# Mutating a nanobody against a zinicin-like metallopeptidase

The target is a zinicin-like metallopeptidase from Pirellulales, or possibly one domain of it. The binding site consists mostly of strands and loops, mixing exposed backbone with hydrophobic and charged side chains.

Target sequence: MSVSLIVTKSIDRDYNETGDSISDADWIAFIESDSALALRTEPFEATAPDGGVIRMSVPPGQSEMALNDGTRIPFLALSRGELSMRYHPDMEDVSNLVRQKVAQIAHHFNALITSDAGDEFLEW

Starting nanobody (VHH): QVQLVESGGGLVQAGDSLRLSCAASGRTFDLYVVAWFRQAPGKEREFVAAILLDWDATYYADSVRGRFTISKDNAKNTVNLRMNSLKSEDTAIYYCAASDWGGDSFSLRDSGYAYWGQGTQVTVSS

Modelled complex:
């Protein structure tokens, strides 16, 4: 089943064609303009079960979103002109704040919302 | 606030395959990692496998690497453990565990998980 939620300006993702894209600069500017969002630049670290350290680089366009209770979550990341994040079924609720932020961003960029496994666009 | 429910356990013969599922409900936006642990009678609970929900990173105990596969289904909020080539040594109660967002660092060790399921029994007869 689907793995990611996608925000894209390309109506036909199957052809791997260069279409309209969301630029790095425009994405960073949007993040900087929105107090709920922040750009993530620090790597993540994990302690492996054997006690070793695992370090994971953060892609340049990775963002985080603050929820109402102050909790921060990984949010949309930019890759090859498209934004993506983990799909959450809770986003199917129109009152969900993450859904609403994704919808706001898609509208701002005149972009469409879909998922990895779907061939339908979401009307959020 | 998050509940985890395992399913798919059972009695099988050595060499068989089995698929466990861990269903998450409640406030799942906070979840960052899901892992499987197991505990055989008289033994300490041991790590089996883990998956990071926002990346495609997986980690396996040496005893299961190559035989077990952990995967996620974000649409269903489930994490699955496919167990192939089962051995009598795999007999145990299997637990699903999850950790919420911990900021800049986290642990894959037993102590790093905030939520635990009640477990599902896997019994492998020889």
């Amino acid at each position: 089943m689907s793995v990611s939620l996608i925000v894209t300006k390309s109506i036909d993702r199957d052809y791997n064609e260069t279409g309209d894209s969301i630029s790095d600069a425009d994405w960073i500017a949007f993040i900087e303009s929105d107090s709920a969002l922040a750009l993530r630049t620090e790597p993540f670290e994990a302690t492996a079960p054997d006690g070793g350290v695992i370090r994971m680089s953060v892609p340049p366009g990775q963002s985080e979103m603050a929820l109402n209770d102050g909790t921060r979550i990984p949010f949309l990341a930019l890759s090859r002109g498209e934004l993506s994040m983990r799909y959450h079924p809770d986003m199917e609720d129109v009152s969900n704040l993450v859904r609403q932020k994704v919808a706001q961003i898609a509208h701002h960029f005149n972009a469409l919302i879909t998922s990895d496994a779907g061939d339908e666009f979401l009307e959020w | 606030q998050v509940q985890l429910v395992e399913s798919g356990g059972g009695l099988v013969q050595a060499g068989d395959s089995l698929r466990l599922s861990c269903a998450a409900s409640g406030r799942t936006f906070d979840l960052y990692v899901v892992a499987w642990f197991r505990q055989a009678p008289g033994k300490e609970r041991e790590f089996v496998a883990a998956i990071l929900l926002d990346w495609d990173a997986t980690y396996y105990a040496d005893s299961v690497r190559g035989r077990f596969t952990i995967s996620k289904d974000n649409a269903k909020n489930t994490v699955n453990l496919r167990m192939n080539s089962l051995k009598s040594e795999d007999t145990a109660i299997y637990y699903c565990a999850a950790s919420d967002w911990g900021g800049d660092s986290f642990s894959l060790r037993d102590s790093g998980y905030a939520y635990w399921g009640q477990g599902t029994q896997v019994t492998v007869s020889s």

At the start, the binder's CDR3 loop runs along target residues Glu45 to Pro49, CDR2 meets the target around Phe44, Pro74 and Arg86, and CDR1 also reaches Arg86. Numbering is sequential along each chain and follows no antibody scheme.

All structures and binding outcomes here are computational estimates, and none has been measured. Each step makes one mutation in the parent, meaning the best design so far, and is compared with it.

## S107L

Tighter or looser binding after S107L? Much looser, the prediction says, so the parent stays. Ser107 in CDR3 only grazes target Thr47, and with leucine the binder can no longer be placed reliably. Both neighbouring binder residues hydrogen-bond to the target's backbone, so extra bulk may disturb that pairing, though there are no new contacts to confirm this.

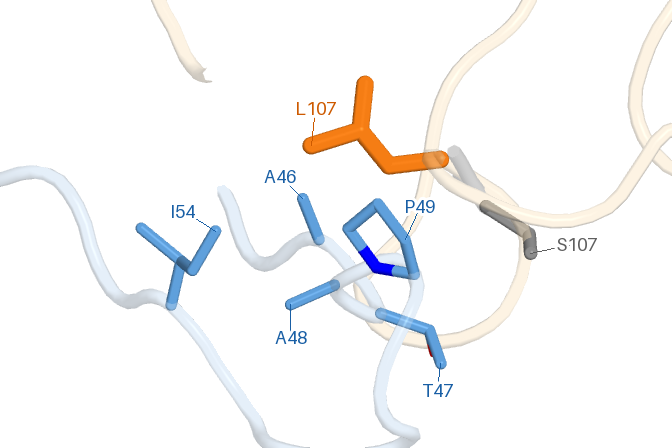
S107L laid onto the parent's pose, with the old side chain in gray, the new one in orange, and target Ala46 to Pro49 and Ile54 in blue. Only one of the repeated predictions is pictured each time, with dashes for its possible hydrogen bonds; the text follows the consensus of the predictions, so the two can differ.

## W55Y

Does W55Y improve predicted binding to the target? Yes, and it is carried forward. Trp55 in CDR2 rests against target Phe44. Tyrosine keeps that contact, adds packing with target Gln62 and Pro74, and hydrogen-bonds to target Arg40. A smaller ring with a polar tip seems to suit this partly polar surface. Elsewhere, binder Asn74 picks up target Ser2, while binder Asp104 comes near the similarly charged target Glu64.

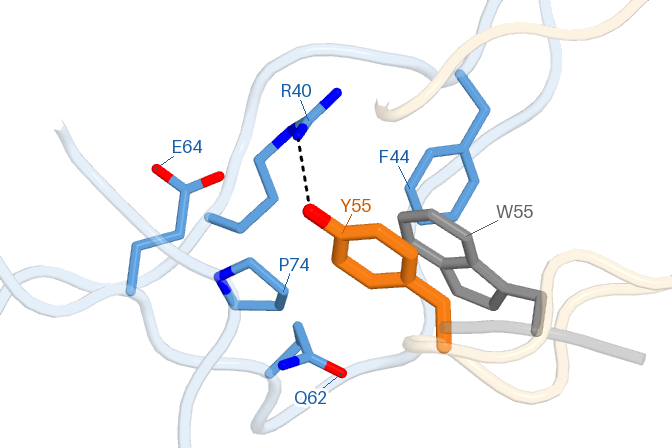
W55Y among target Arg40, Phe44, Gln62, Glu64 and Pro74.

## Y32K

Is complex formation favoured or disfavoured by Y32K? Strongly favoured in the prediction, and the mutation joins W55Y in the parent. Tyr32 in CDR1 hardly meets target Arg86, and lysine puts a positive charge near that positive residue, which does not explain the gain. The benefit may be indirect: binder Lys72 gains a hydrogen bond to target Ser4, and binder Asp104 is no longer close to target Glu64.

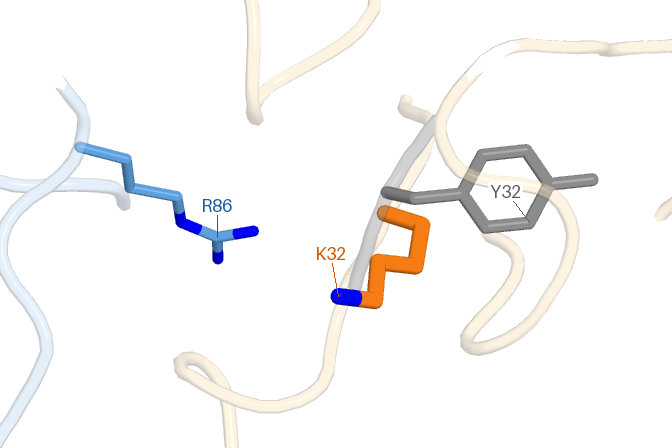
Y32K beside target Arg86.

## S105E

Is binding tighter or looser with S105E? Neither, really, as modelled, so the parent is unchanged. Serine and glutamate at this CDR3 position both make only glancing contact with target Glu45. Two acids might repel, but the side chain is probably too little engaged for its charge to matter.

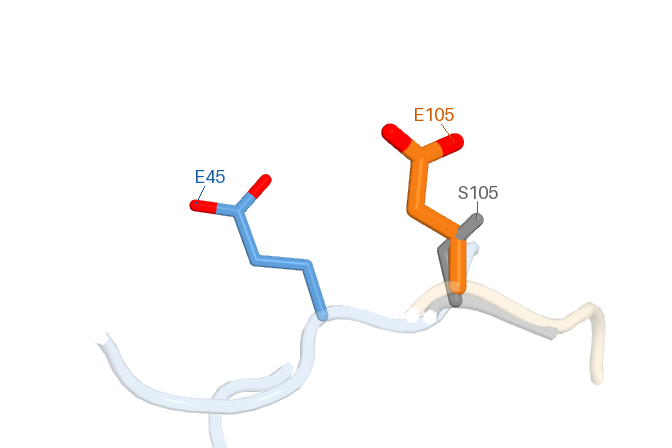
S105E beside target Glu45.

## D56E

Does D56E improve binding? No, it is predicted to be roughly neutral and is not kept. Asp56 in CDR2 just brushes target Ser4. The longer glutamate hydrogen-bonds to it but also approaches the negative target Asp116. Binder Lys72 gains a salt bridge to that aspartate and loses a hydrogen bond to target Ser2, so the gains and costs may cancel.

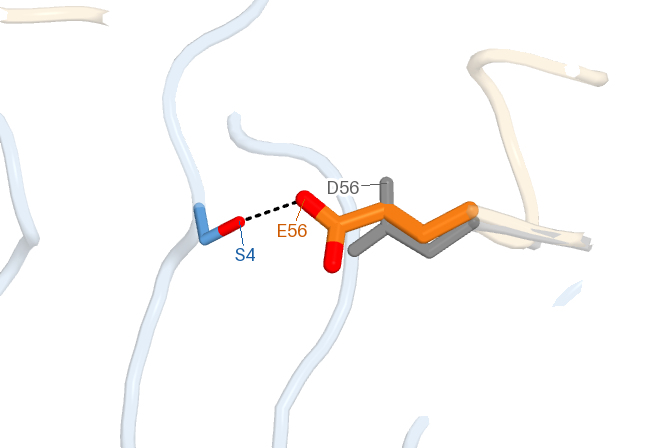
D56E beside target Ser4.

## D56T

Does D56T favour or disfavour the complex? Neither; predicted formation is essentially unaffected, and Asp56 stays. Threonine gives up the faint contact with target Ser4 and finds no lasting partner. With aspartate, glutamate and threonine faring alike, this binder position appears to contribute little.

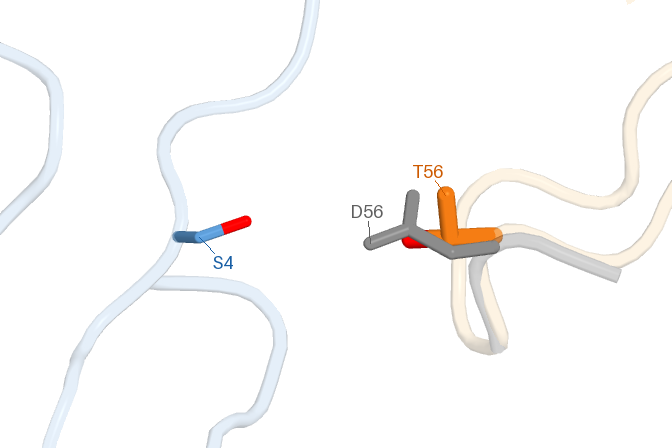
D56T with target Ser4.

## F106A

Tighter or looser binding after F106A? Looser, by computation, so Phe106 stays. This CDR3 residue makes backbone hydrogen bonds with target Glu45 and Thr47 and lies against target Ala46 and Met56. Alanine preserves the hydrogen bonds but loses the packing, and several other contacts shift. Backbone pairing alone apparently cannot make up for a ring covering this hydrophobic patch.

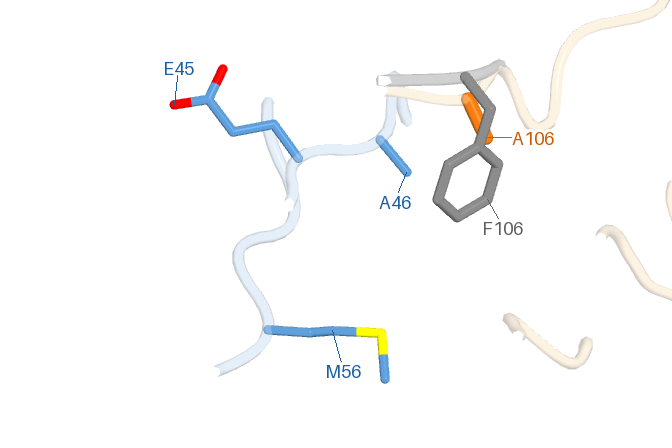
F106A with target Glu45, Ala46 and Met56.

## Y55V

Does Y55V improve binding to the target? No, it makes predicted binding much worse and is dropped. Valine still touches target Phe44 and Pro74, but loses the tyrosine's contact with target Gln62 and its hydrogen bond to target Arg40. A short, nonpolar side chain probably cannot span the site or satisfy its polar edge.

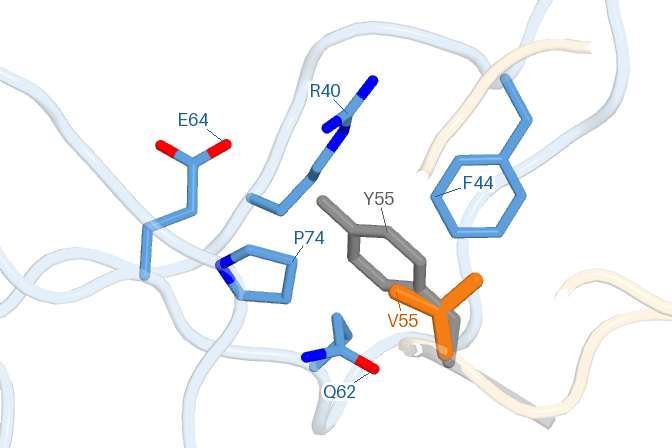
Y55V among target Arg40, Phe44, Gln62, Glu64 and Pro74.

## R109S

Is complex formation favoured or disfavoured by R109S? Disfavoured, as modelled, and the parent keeps Arg109. This CDR3 arginine lies against target Pro49 and hydrogen-bonds to its backbone, whereas serine only skims target Thr47 and Pro49. Binder Leu108 also shifts from that proline toward target Ala46 and Thr47. The arginine's reach seems to help secure this end of the loop.

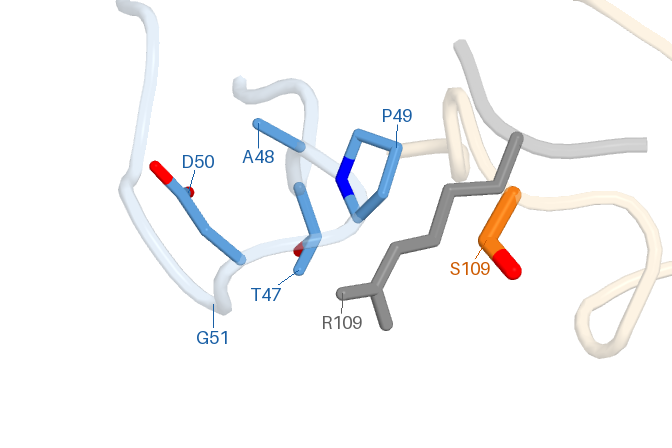
R109S with target Thr47 to Gly51.

## L108I

Is binding tighter or looser with L108I? It is predicted to be far looser, and the mutation is set aside. Leu108 in CDR3 pairs its backbone with target Thr47 and sits against target Ala48 and Pro49. Isoleucine keeps the packing and adds target Ile54, but loses the backbone hydrogen bond. Branching at the beta carbon, next to the main chain, may distort the loop, and new hydrogen bonds elsewhere do not compensate.

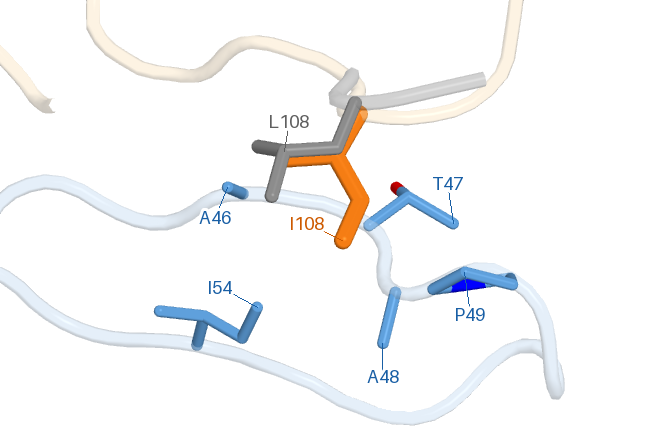
L108I with target Ala46 to Pro49 and Ile54.

## Y55L

Does Y55L improve binding? No, computed binding is much worse, so Tyr55 remains. Leucine touches target Phe44, Gln62 and Pro74, as tyrosine does, but cannot hydrogen-bond to target Arg40. Binder Asp104 also loses contact with target Phe44. Touching the same neighbours is evidently not enough, which suggests that the flat ring, its hydroxyl or both matter.

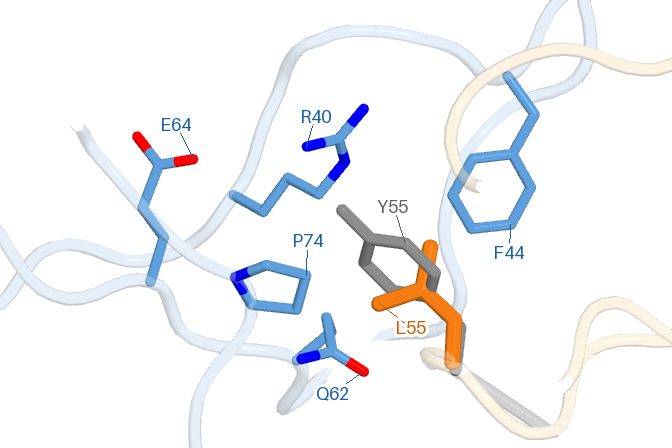
Y55L among target Arg40, Phe44, Gln62, Glu64 and Pro74.

## L108V

Is the complex favoured or disfavoured by L108V? Strongly disfavoured in the prediction, so the parent stands. Valine retains leucine's backbone hydrogen bond with target Thr47 and its packing with target Ala48 and Pro49, so its own contacts do not explain the drop. Elsewhere, binder Arg109 stops packing against target Pro49, and binder Lys72 loses its bond to target Ser4. Valine shares isoleucine's beta branch, a possible common cause.

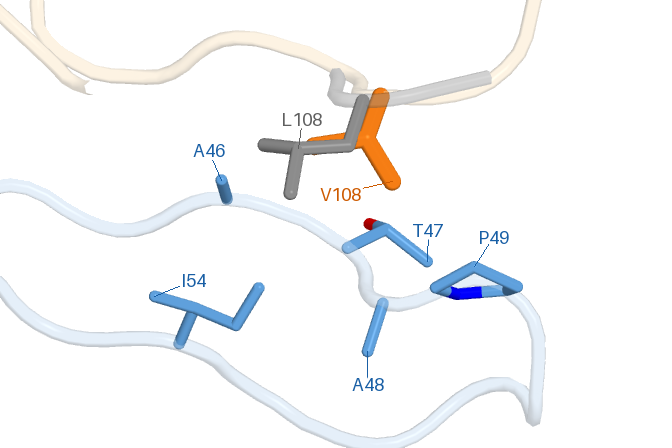
L108V with target Ala46 to Pro49 and Ile54.

## L31V

Tighter or looser binding after L31V? Neither, really, by the computed estimate, and Leu31 is retained. Valine at this CDR1 position loses leucine's contact with target Met1 but keeps the backbone hydrogen bond to target Arg86. That bond needs no particular side chain, which may explain the tolerance.

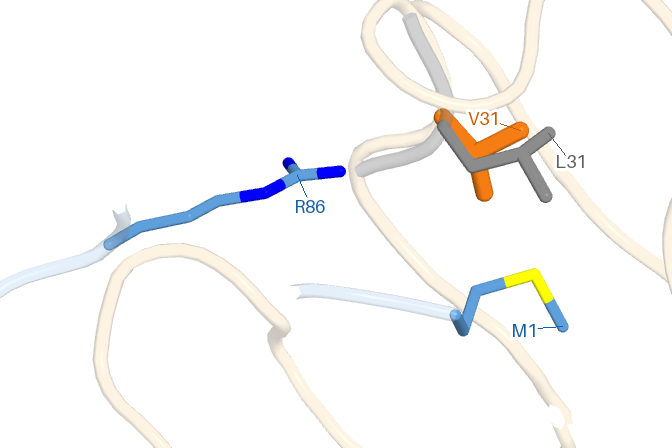
L31V with target Met1 and Arg86.

## V34I

Does V34I improve binding to the target? No, the modelled effect is roughly neutral, and Val34 stays. Both side chains at this CDR1 position lean on target Met1. Isoleucine's extra carbon finds no new partner, so it seems to fit without adding anything useful.

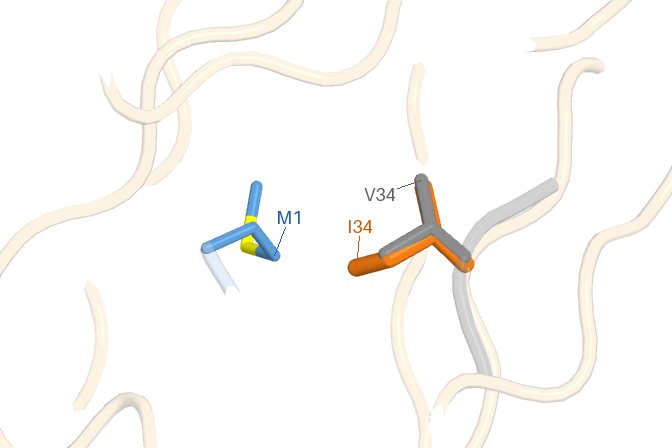
V34I beside target Met1.

## L108K

Is complex formation favoured or disfavoured by L108K? Favoured, the prediction says, and this variant becomes the parent. Lysine keeps the backbone bond with target Thr47 and the packing with target Ala48 and Pro49, and also reaches target Ile54. Isoleucine reaches Ile54 too, so the advantage more likely lies in a flexible, unbranched chain that packs without upsetting the backbone. CDR2 also adjusts, with Ala57 meeting target Pro59 and Tyr59 trading target Ile54 for a hydrogen bond to the backbone of target Ser57.

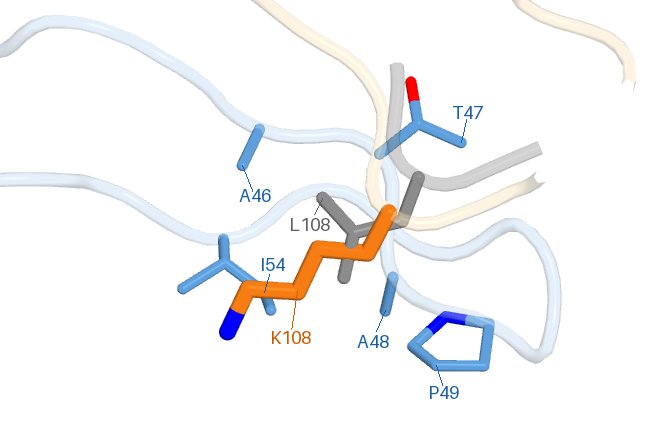
L108K with target Ala46 to Pro49 and Ile54.

## D54Y

Is binding tighter or looser with D54Y? It is expected to be far looser, so Asp54 stays. This CDR2 aspartate rests on target Pro74 and forms a salt bridge with target Arg86. With tyrosine, no dependable arrangement of the complex emerges. Lost charge and added bulk are both plausible causes, and this step cannot separate them.

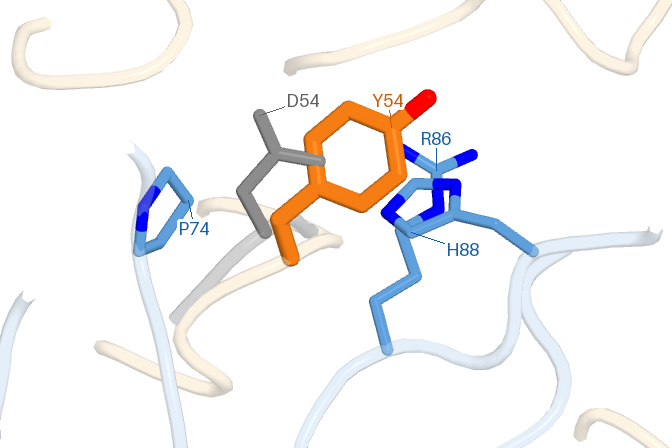
D54Y laid onto the parent's pose, with target Pro74, Arg86 and His88.

## W55Y+Y32K+L108K

Which design comes out best? The one carrying W55Y+Y32K+L108K, which has a confidently modelled interface and is predicted to bind far better than the starting nanobody.

Final sequence: QVQLVESGGGLVQAGDSLRLSCAASGRTFDLKVVAWFRQAPGKEREFVAAILLDYDATYYADSVRGRFTISKDNAKNTVNLRMNSLKSEDTAIYYCAASDWGGDSFSKRDSGYAYWGQGTQVTVSS

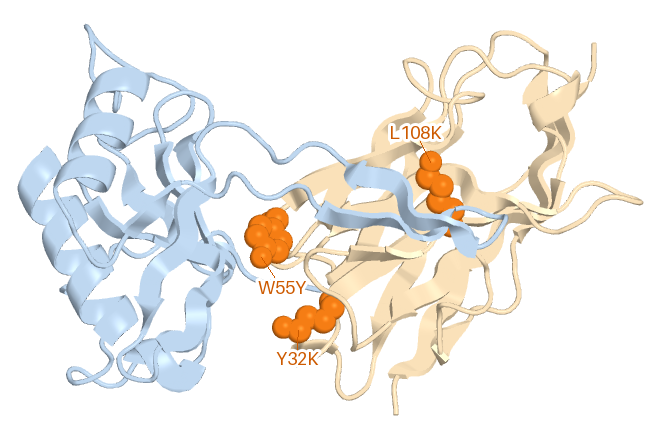
The whole final complex, with the target in pale blue, the binder in pale orange and the side chains of W55Y+Y32K+L108K as orange spheres.

## What does this target want from a binder?

The predictions favour a CDR3 whose backbone pairs with target Glu45 and Thr47, supported by well-fitted side chains. On the binder, that means a large hydrophobic Phe106 over target Ala46 and Met56, a small Ser107, an unbranched Lys108 along target Ala48, Pro49 and Ile54, and a long Arg109 that can hydrogen-bond to the backbone of target Pro49.

In CDR2, they favour an acidic Asp54 facing target Arg86 and a polar aromatic Tyr55 against target Phe44, Gln62 and Pro74. The tyrosine's hydrogen bond to target Arg40 is absent from the final model, so its shape may matter as much as its hydroxyl. In CDR1, Lys32 brings a large predicted gain that its own contacts leave unexplained.

Binder positions 31, 34, 56 and 105 tolerate the mutations tried but gain nothing from them. The predictions argue against bulky replacements at 54 and 107, aliphatic residues at 55, beta-branched ones at 108, and shortening the side chains at 106 and 109.